# A nanobody against a nuclear transport factor 2 family protein

The surface covered by this nanobody lay across helices, strands and loops of a nuclear transport factor 2 family protein from Chitinophagaceae. It combined aromatic and aliphatic side chains, a few polar groups and a proline-rich C-terminal tail. All structures and outcomes described here were model predictions, not experimental results.

Target sequence: MMNIETASAFVGQRIDAFNAHNLEQILDHYADDIEFYSPFIPLLKFNEEGVIRGKPGLRAYFEAGLAAYPELRFTLQQYYTGINTVVISYTSVNGRSAAETFQLNGQGKAVRVYCNYFPAIPVT

Starting nanobody: QVQLQESGGGLVQPGGSLRLSCAASGSVDKILMMGWYRQPPGKQREWVATITSDGATGYADSVKGRFAISRDNAKNTVYLQMNDLKPEDTAVYYCNADMWWKASWGQGTQVTVSS

The two are predicted to dock like this:
């Protein structure tokens, strides 16, 4: 079971990596068998299912965003801990509130992520 | 960059209707969804409605069944049809364009629902 200190480090280091635009440090937070869910995936035409599986696909996804938005900066609101999970709440650069649920493995790396937003992003 | 121009605000009686328009220009191909927010007097800005590039729509509970968002892709314009207006709908209405990791906002248009 993940303790509060491990959750705090994961949250802080991930946000710092994004705000530094350091793709390798960002990707180090994810397991090789990552499944990454976001309603932006189909809107960006990466695929219709809305999930990216594996690090090569996730690299391409984050690289596209970092290249398109060199002024990207996320601001943490708070985080919540659970059984091998952490939820990170932040305001994304599009002005939405985001809550991302991370399921972590025994090495503290994300194996599954669900990205949720307010306001809701409509889906068909 | 994306620029947004709102129009259609005004003064209307309770039970009346208004139609807001928001025309987008610039890098419009980057827009993933557009929507409307409103800021009532003395309150925080709140979400009203969203339409995605795929045509999916969503509404705040307070406006469901009364408001309808639509899009004219040829004109890069979204509309908010507001029916059965109530005094609590009084607010500055802001158009928003969401481009994933960037957003653009309009300057706002005043809607006043009053006798």
């Amino acid at each position: 079971m993940m303790n509060i200190e491990t959750a705090s480090a994961f949250v802080g280091q991930r946000i710092d990596a994004f705000n530094a635009h350091n793709l390798e440090q960002i990707l180090d937070h994810y397991a090789d068998d990552i499944e990454f869910y976001s309603p932006f995936i189909p809107l960006l035409k990466f695929n219709e299912e809305g999930v990216i599986r594996g690090k090569p696909g996730l690299r391409a996804y984050f690289e596209a965003g970092l290249a398109a938005y060199p002024e990207l900066r996320f601001t943490l609101q708070q985080y919540y801990t659970g059984i091998n999970t952490v939820v990170i709440s932040y305001t994304s650069v599009n002005g939405r509130s985001a809550a991302e649920t991370f399921q972590l493995n025994g090495q503290g790396k994300a194996v599954r992520v669900y990205c949720n937003y307010f306001p809701a992003i409509p889906v068909t | 960059q994306v620029q947004l121009q709102e129009s259609g605000g005004g003064l209307v009686q309770p039970g009346g209707s208004l139609r807001l328009s928001c025309a987008a220009s610039g890098s419009v191909d980057k827009i993933l969804m557009m929507g409307w927010y409103r800021q009532p007097p003395g309150k925080q800005r709140e979400w009203v409605a969203t339409i995605t590039s795929d045509g999916a729509t969503g509404y705040a509970d307070s406006v469901k069944g009364r408001f309808a968002i639509s899009r004219d892709n040829a004109k890069n314009t979204v509309y908010l049809q507001m029916n059965d207006l109530k005094p609590e709908d009084t607010a500055v209405y802001y158009c928003n364009a969401d481009m994933w990791w960037k957003a653009s906002w309009g300057q706002g248009t005043q809607v006043t629902v009053s006798s």

Residues are numbered sequentially along each chain, not by an antibody scheme. Every substitution was made in the binder, and each mutant was compared with the template, the best design up to that point.

## 1. Positions 50 and 56

T to I at position 50 with A to V at position 56 gave weaker predicted binding than the template. Both CDR2 residues still lay against target P122, but V56 lost alanine's contact with target V123. New packing by binder M33 and M99 did not compensate. The larger, branched side chains may have fitted the tail less well, and the template was kept.

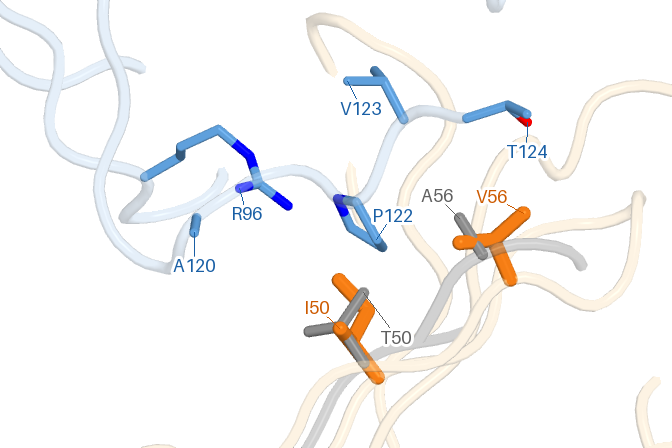
T to I at 50 and A to V at 56 near target P122 and V123, with old side chains gray, new ones orange and target residues blue. Dashes in these pictures mark polar contacts in a single prediction; a bond that most other predictions lack is treated as absent in the text.

## 2. Positions 32 and 102

Taken together, L to D at position 32 and K to S at position 102 appeared to disfavor predicted binding strongly. The mutant could not be placed reliably on the target. In the template, L32 of CDR1 had rested on target F40 and L44, and K102 of CDR3 on target Y69. Both replacements offered less hydrocarbon, and aspartate brought a charge to a nonpolar patch.

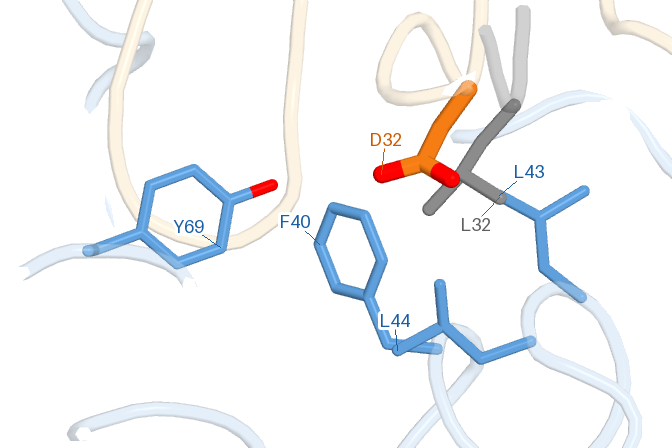
L to D at 32, with target F40, L43, L44 and Y69.

## 3. Positions 32 and 56

L to S at position 32 and A to D at position 56 left the nanobody a much weaker binder in the prediction. No convincing complex emerged. Serine could hardly replace leucine against target F40 and L44, while aspartate would be costly to strip of water beside target P122 and V123. Either substitution might have been responsible.

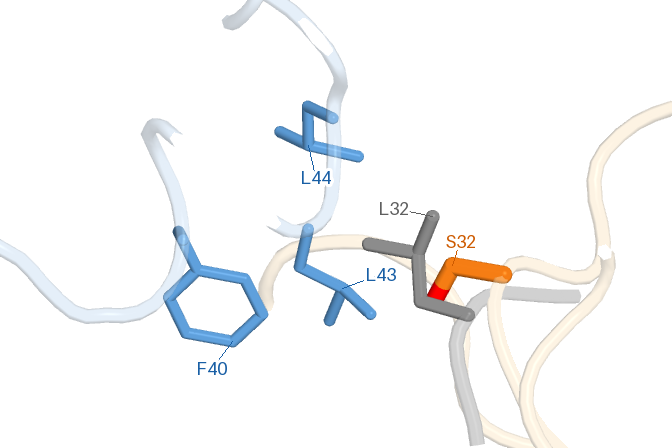
L to S at 32, with target F40, L43 and L44.

## 4. Positions 50 and 96

With T to D at position 50 and N to P at position 96, the modelled complex was likely looser than the template's. Binder D50 exchanged packing on target P122 for a salt bridge with target R96. Binder position 96 lost its marginal contact with target N94, and framework Y37 left target P119. The new ion pair apparently did not repay the lost packing, although proline may also have strained the base of CDR3.

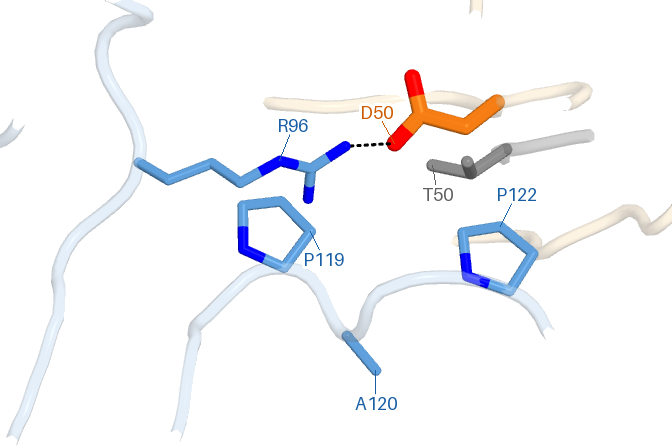
T to D at 50, with target R96, P119, A120 and P122.

## 5. Positions 54 and 101

D to L at position 54 and W to F at position 101 moved predicted binding up from the template. In CDR2, L54 gave up aspartate's salt bridge with target K45 and settled on target P42 and L43. In CDR3, F101 kept target Y69, L72 and F74, released F18, G65 and L66, and reached S92. Binder W100 gained a backbone hydrogen bond to target R96, while binder A103 loosened from target N94.

Burying leucine may have been worth more than the salt bridge, and the smaller ring may have let CDR3 seat better, but the two effects were not separated. This mutant became the template.

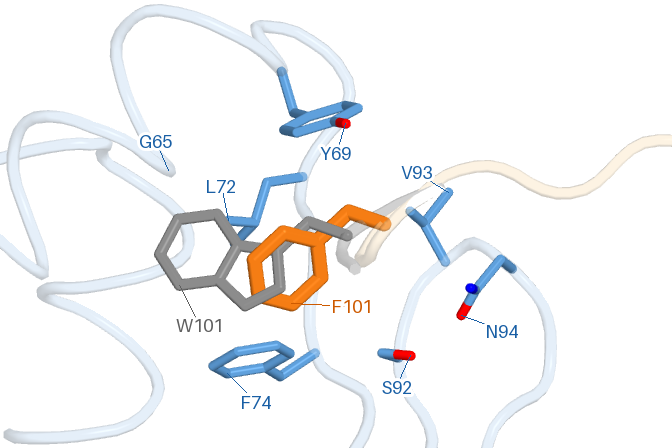
W to F at 101, with target Y69, L72, F74 and S92.

## 6. Positions 32 and 98

For L to A at position 32 with D to R at position 98, the predicted advantage went to the template by a wide margin. The binding mode became uncertain. Alanine removed most of the side chain that had covered target F40 and L44. Arginine replaced the acidic partner of target R96 with a like charge, plausibly turning attraction into repulsion.

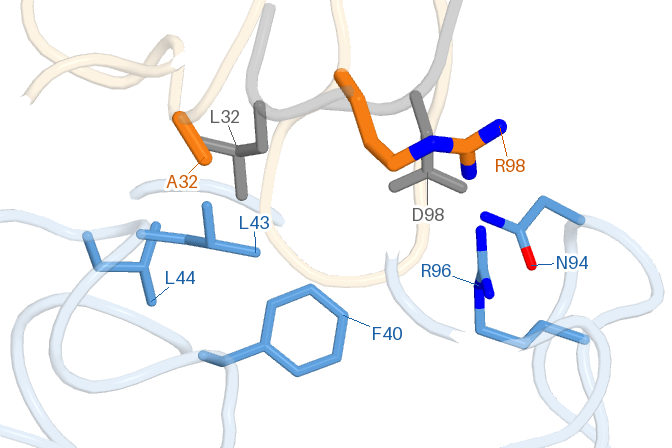
L to A at 32 and D to R at 98, with target F40, L44 and R96.

## 7. Positions 98 and 101

D to Y at position 98 with F to V at position 101 gave far weaker predicted binding than the template. No dependable pose was found. Tyrosine could not preserve the salt bridge with target R96, and valine was probably too short to fill the pocket formed by target Y69, L72, F74 and S92.

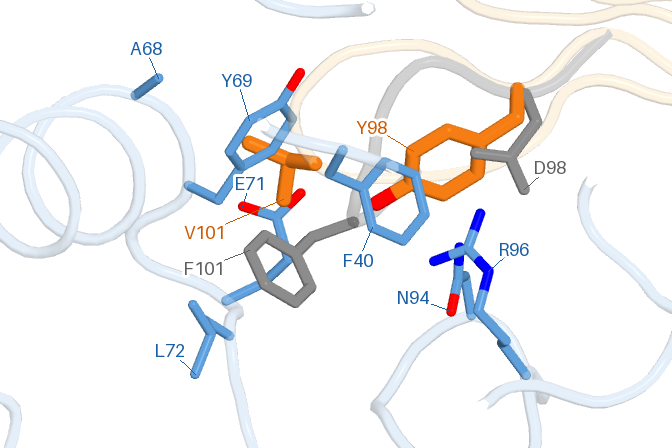
D to Y at 98 and F to V at 101, laid onto the template's pose, with target Y69, L72 and R96.

## 8. Positions 32 and 101

As a pair, L to E at position 32 and F to L at position 101 appeared highly unfavorable for predicted binding. The mutant had no well-defined place on the target. Glutamate had ample length for target F40 and L44, but its charge was ill suited to them. Leucine kept position 101 nonpolar, though without a flat ring for the aromatic pocket.

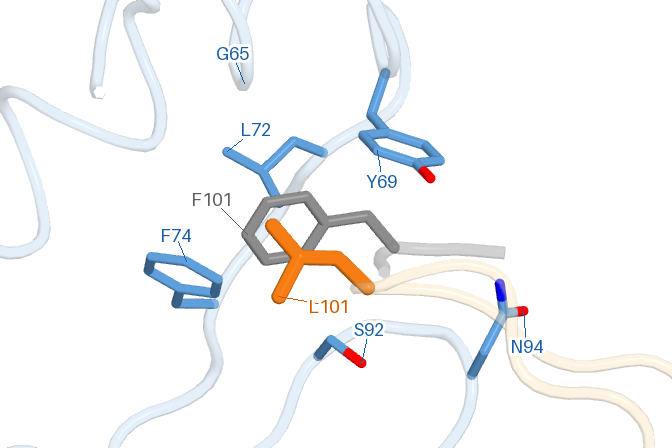
F to L at 101, with target Y69, L72, F74 and S92.

## 9. Positions 56 and 101

A to F at position 56 and F to W at position 101 left a binder predicted to be weaker than the template. Binder F56 extended along the target's tail to T124, and W101 touched the same residues as phenylalanine had. However, binder W100 lost its backbone hydrogen bond to target R96. That bond had appeared alongside F101, suggesting that ring size influenced the neighboring backbone.

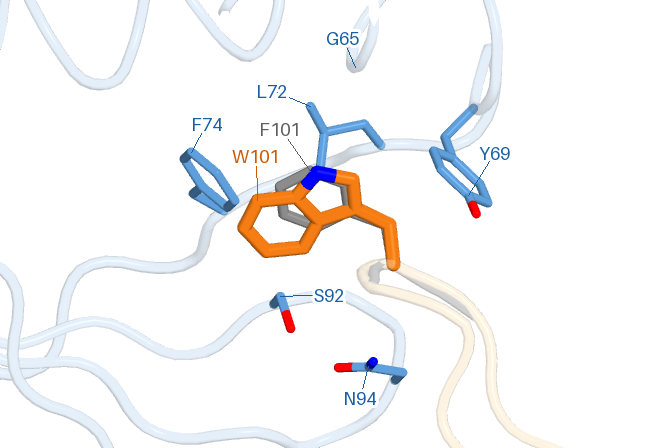
F to W at 101, with target Y69, L72, F74 and S92.

## 10. Positions 101 and 102

The modelled complex bearing F to L at position 101 and K to N at position 102 was likely looser than the template's. Binder N102 stayed on target Y69. Binder L101 kept target Y69 and L72 and picked up G65, but missed F74 and S92. The bond from binder W100 to target R96 again disappeared, and new CDR2 contacts with the tail did not make up the difference. Since L101 still allowed a defined complex here, E32 was the likelier cause of the collapse in mutant 8.

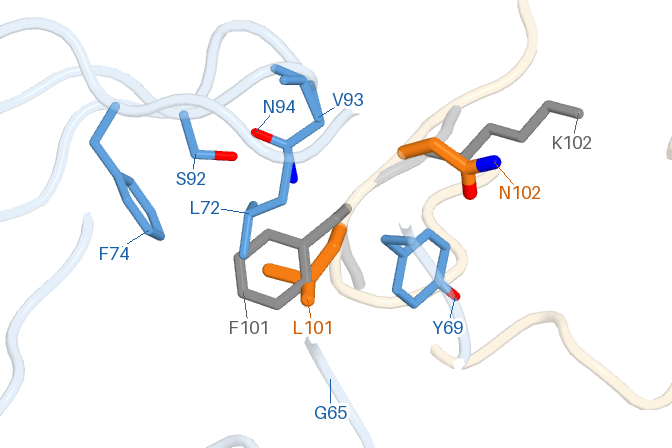
F to L at 101 and K to N at 102, with target G65, Y69, L72 and F74.

## 11. Positions 57 and 103

T to S at position 57 and A to D at position 103 raised predicted binding above the template's. Binder A103 had only grazed target N94, whereas D103 packed against it and formed a hydrogen bond, as a carboxylate readily does with an amide. Position 57 remained at the fringe of target P122. Elsewhere, binder T52 bonded to the backbone of target P122, binder W47 reached target A120, and binder L54 reached target V123.

Aspartate offered the more direct explanation, though serine may have helped CDR2 settle. Both substitutions were carried into the new template.

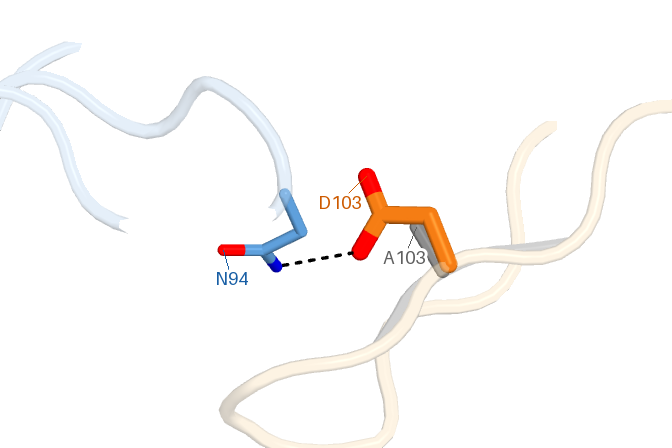
A to D at 103, with target N94.

## 12. Positions 32 and 33

L to V at position 32 with M to N at position 33 lost heavily to the template in predicted binding. No reliable complex was obtained. These CDR1 neighbors had shared target F40, with L32 also covering target L44 and M33 target I121. Shortening one and making the other polar probably undermined that hydrophobic cluster.

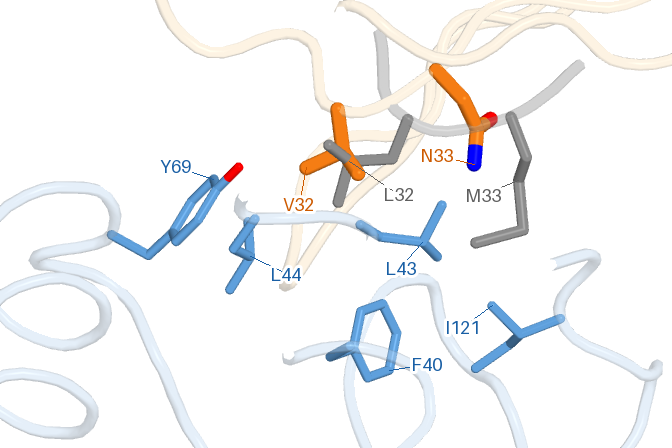
L to V at 32 and M to N at 33, with target F40, L44 and I121.

## 13. Positions 56 and 101

A to M at position 56 with F to I at position 101 gave much weaker predicted binding than the template. The pose was unresolved. Binder A56 had lain along target P122, V123 and T124, and F101 in the aromatic pocket. Isoleucine, like valine, branches close to the backbone and may have fitted that pocket poorly, but methionine's share was unknown.

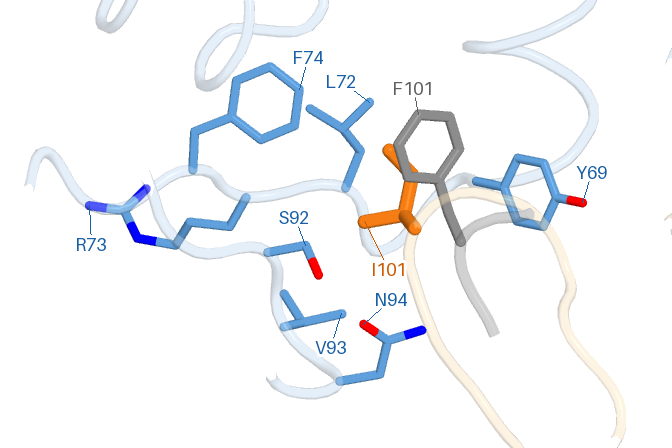
F to I at 101, with target Y69, L72, F74 and S92.

## 14. Positions 54 and 58

In combination, L to F at position 54 and G to R at position 58 appeared to disfavor predicted binding sharply. The mutant found no trustworthy orientation. Binder L54 had packed on target P42, L43 and V123, while G58 had only brushed target P122. Crowding by the ring or the long arginine was possible, but the contacts did not establish a cause.

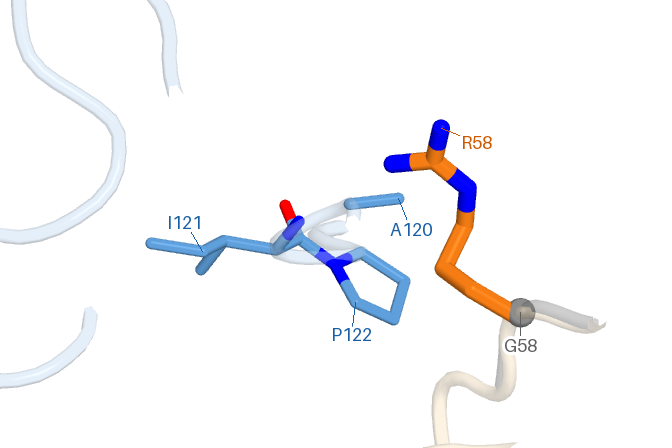
G to R at 58, laid onto the template's pose, with target A120, I121 and P122.

## 15. Positions 33 and 54

M to F at position 33 and L to M at position 54 left a far weaker binder by prediction. Its placement was again uncertain. Both positions stayed hydrophobic, which suggested that shape mattered too. A rigid ring may not have matched the fit of binder M33 against target F40 and I121, or methionine that of binder L54 against target P42 and L43.

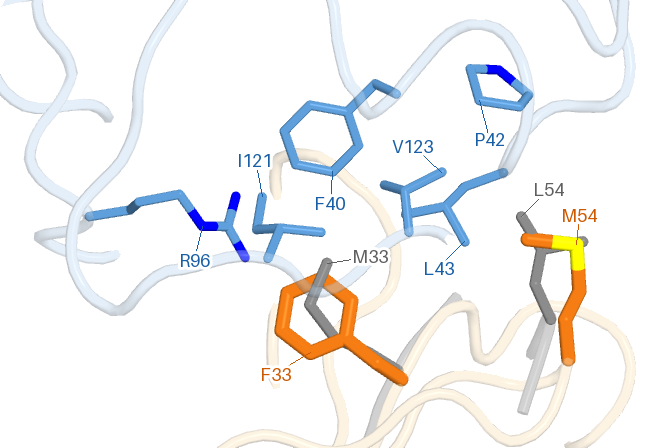
M to F at 33 and L to M at 54, with target F40, P42, L43 and I121.

## 16. Positions 52 and 57

With T to A at position 52 and S to I at position 57, the modelled complex was likely looser than the template's. Binder A52 lacked the hydrogen bond to the backbone of target P122 and scarcely reached that residue or target L43. Binder I57 remained peripheral. Binder L54 also lost target V123, and W100 lost target A64. Threonine had probably helped anchor CDR2, and the template was retained.

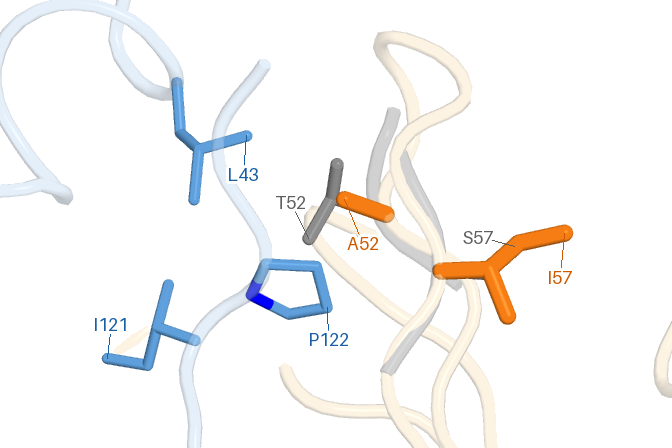
T to A at 52 and S to I at 57, with target L43, I121 and P122.

## The design and its target

The best design was mutant 11, carrying D to L at position 54, T to S at 57, W to F at 101 and A to D at 103. Its predicted binding was far better than the starting design's, and its interface was modelled with confidence.

Final nanobody: QVQLQESGGGLVQPGGSLRLSCAASGSVDKILMMGWYRQPPGKQREWVATITSLGASGYADSVKGRFAISRDNAKNTVYLQMNDLKPEDTAVYYCNADMWFKDSWGQGTQVTVSS

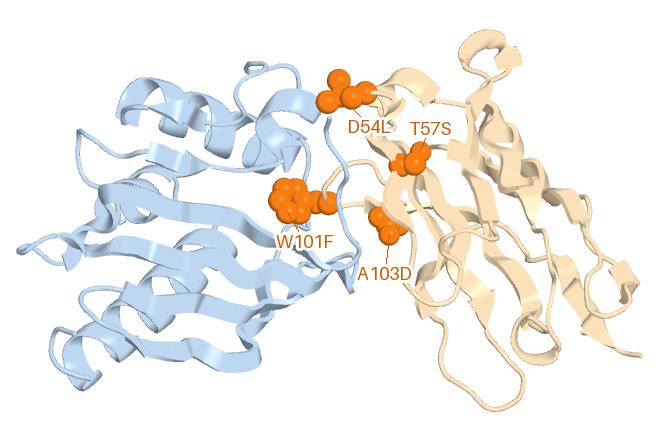
The final complex, with the target pale blue, the binder pale orange and side chains that differ from the start as orange spheres.

Because substitutions came in pairs, preferences at individual positions remained inferences. The predictions favored hydrophobic coverage of target F40 and L44 by binder L32 and W100, with M33 spanning target F40 and I121. They also favored leucine at binder position 54 against target P42 and L43, and phenylalanine at 101 against target Y69, L72 and F74. Along the target's tail, they preferred compact T50, T52 and A56 in the binder, supported by framework Y37 and W47. Acidic side chains suited binder positions 98 and 103, opposite target R96 and N94.

The predictions argued against shortening or charging binder L32, removing the charge of D98, putting aliphatic residues at 101, and adding bulk beside the target's tail. Overall, they favored closely fitted nonpolar side chains, with polar groups placed where the target offered a direct partner.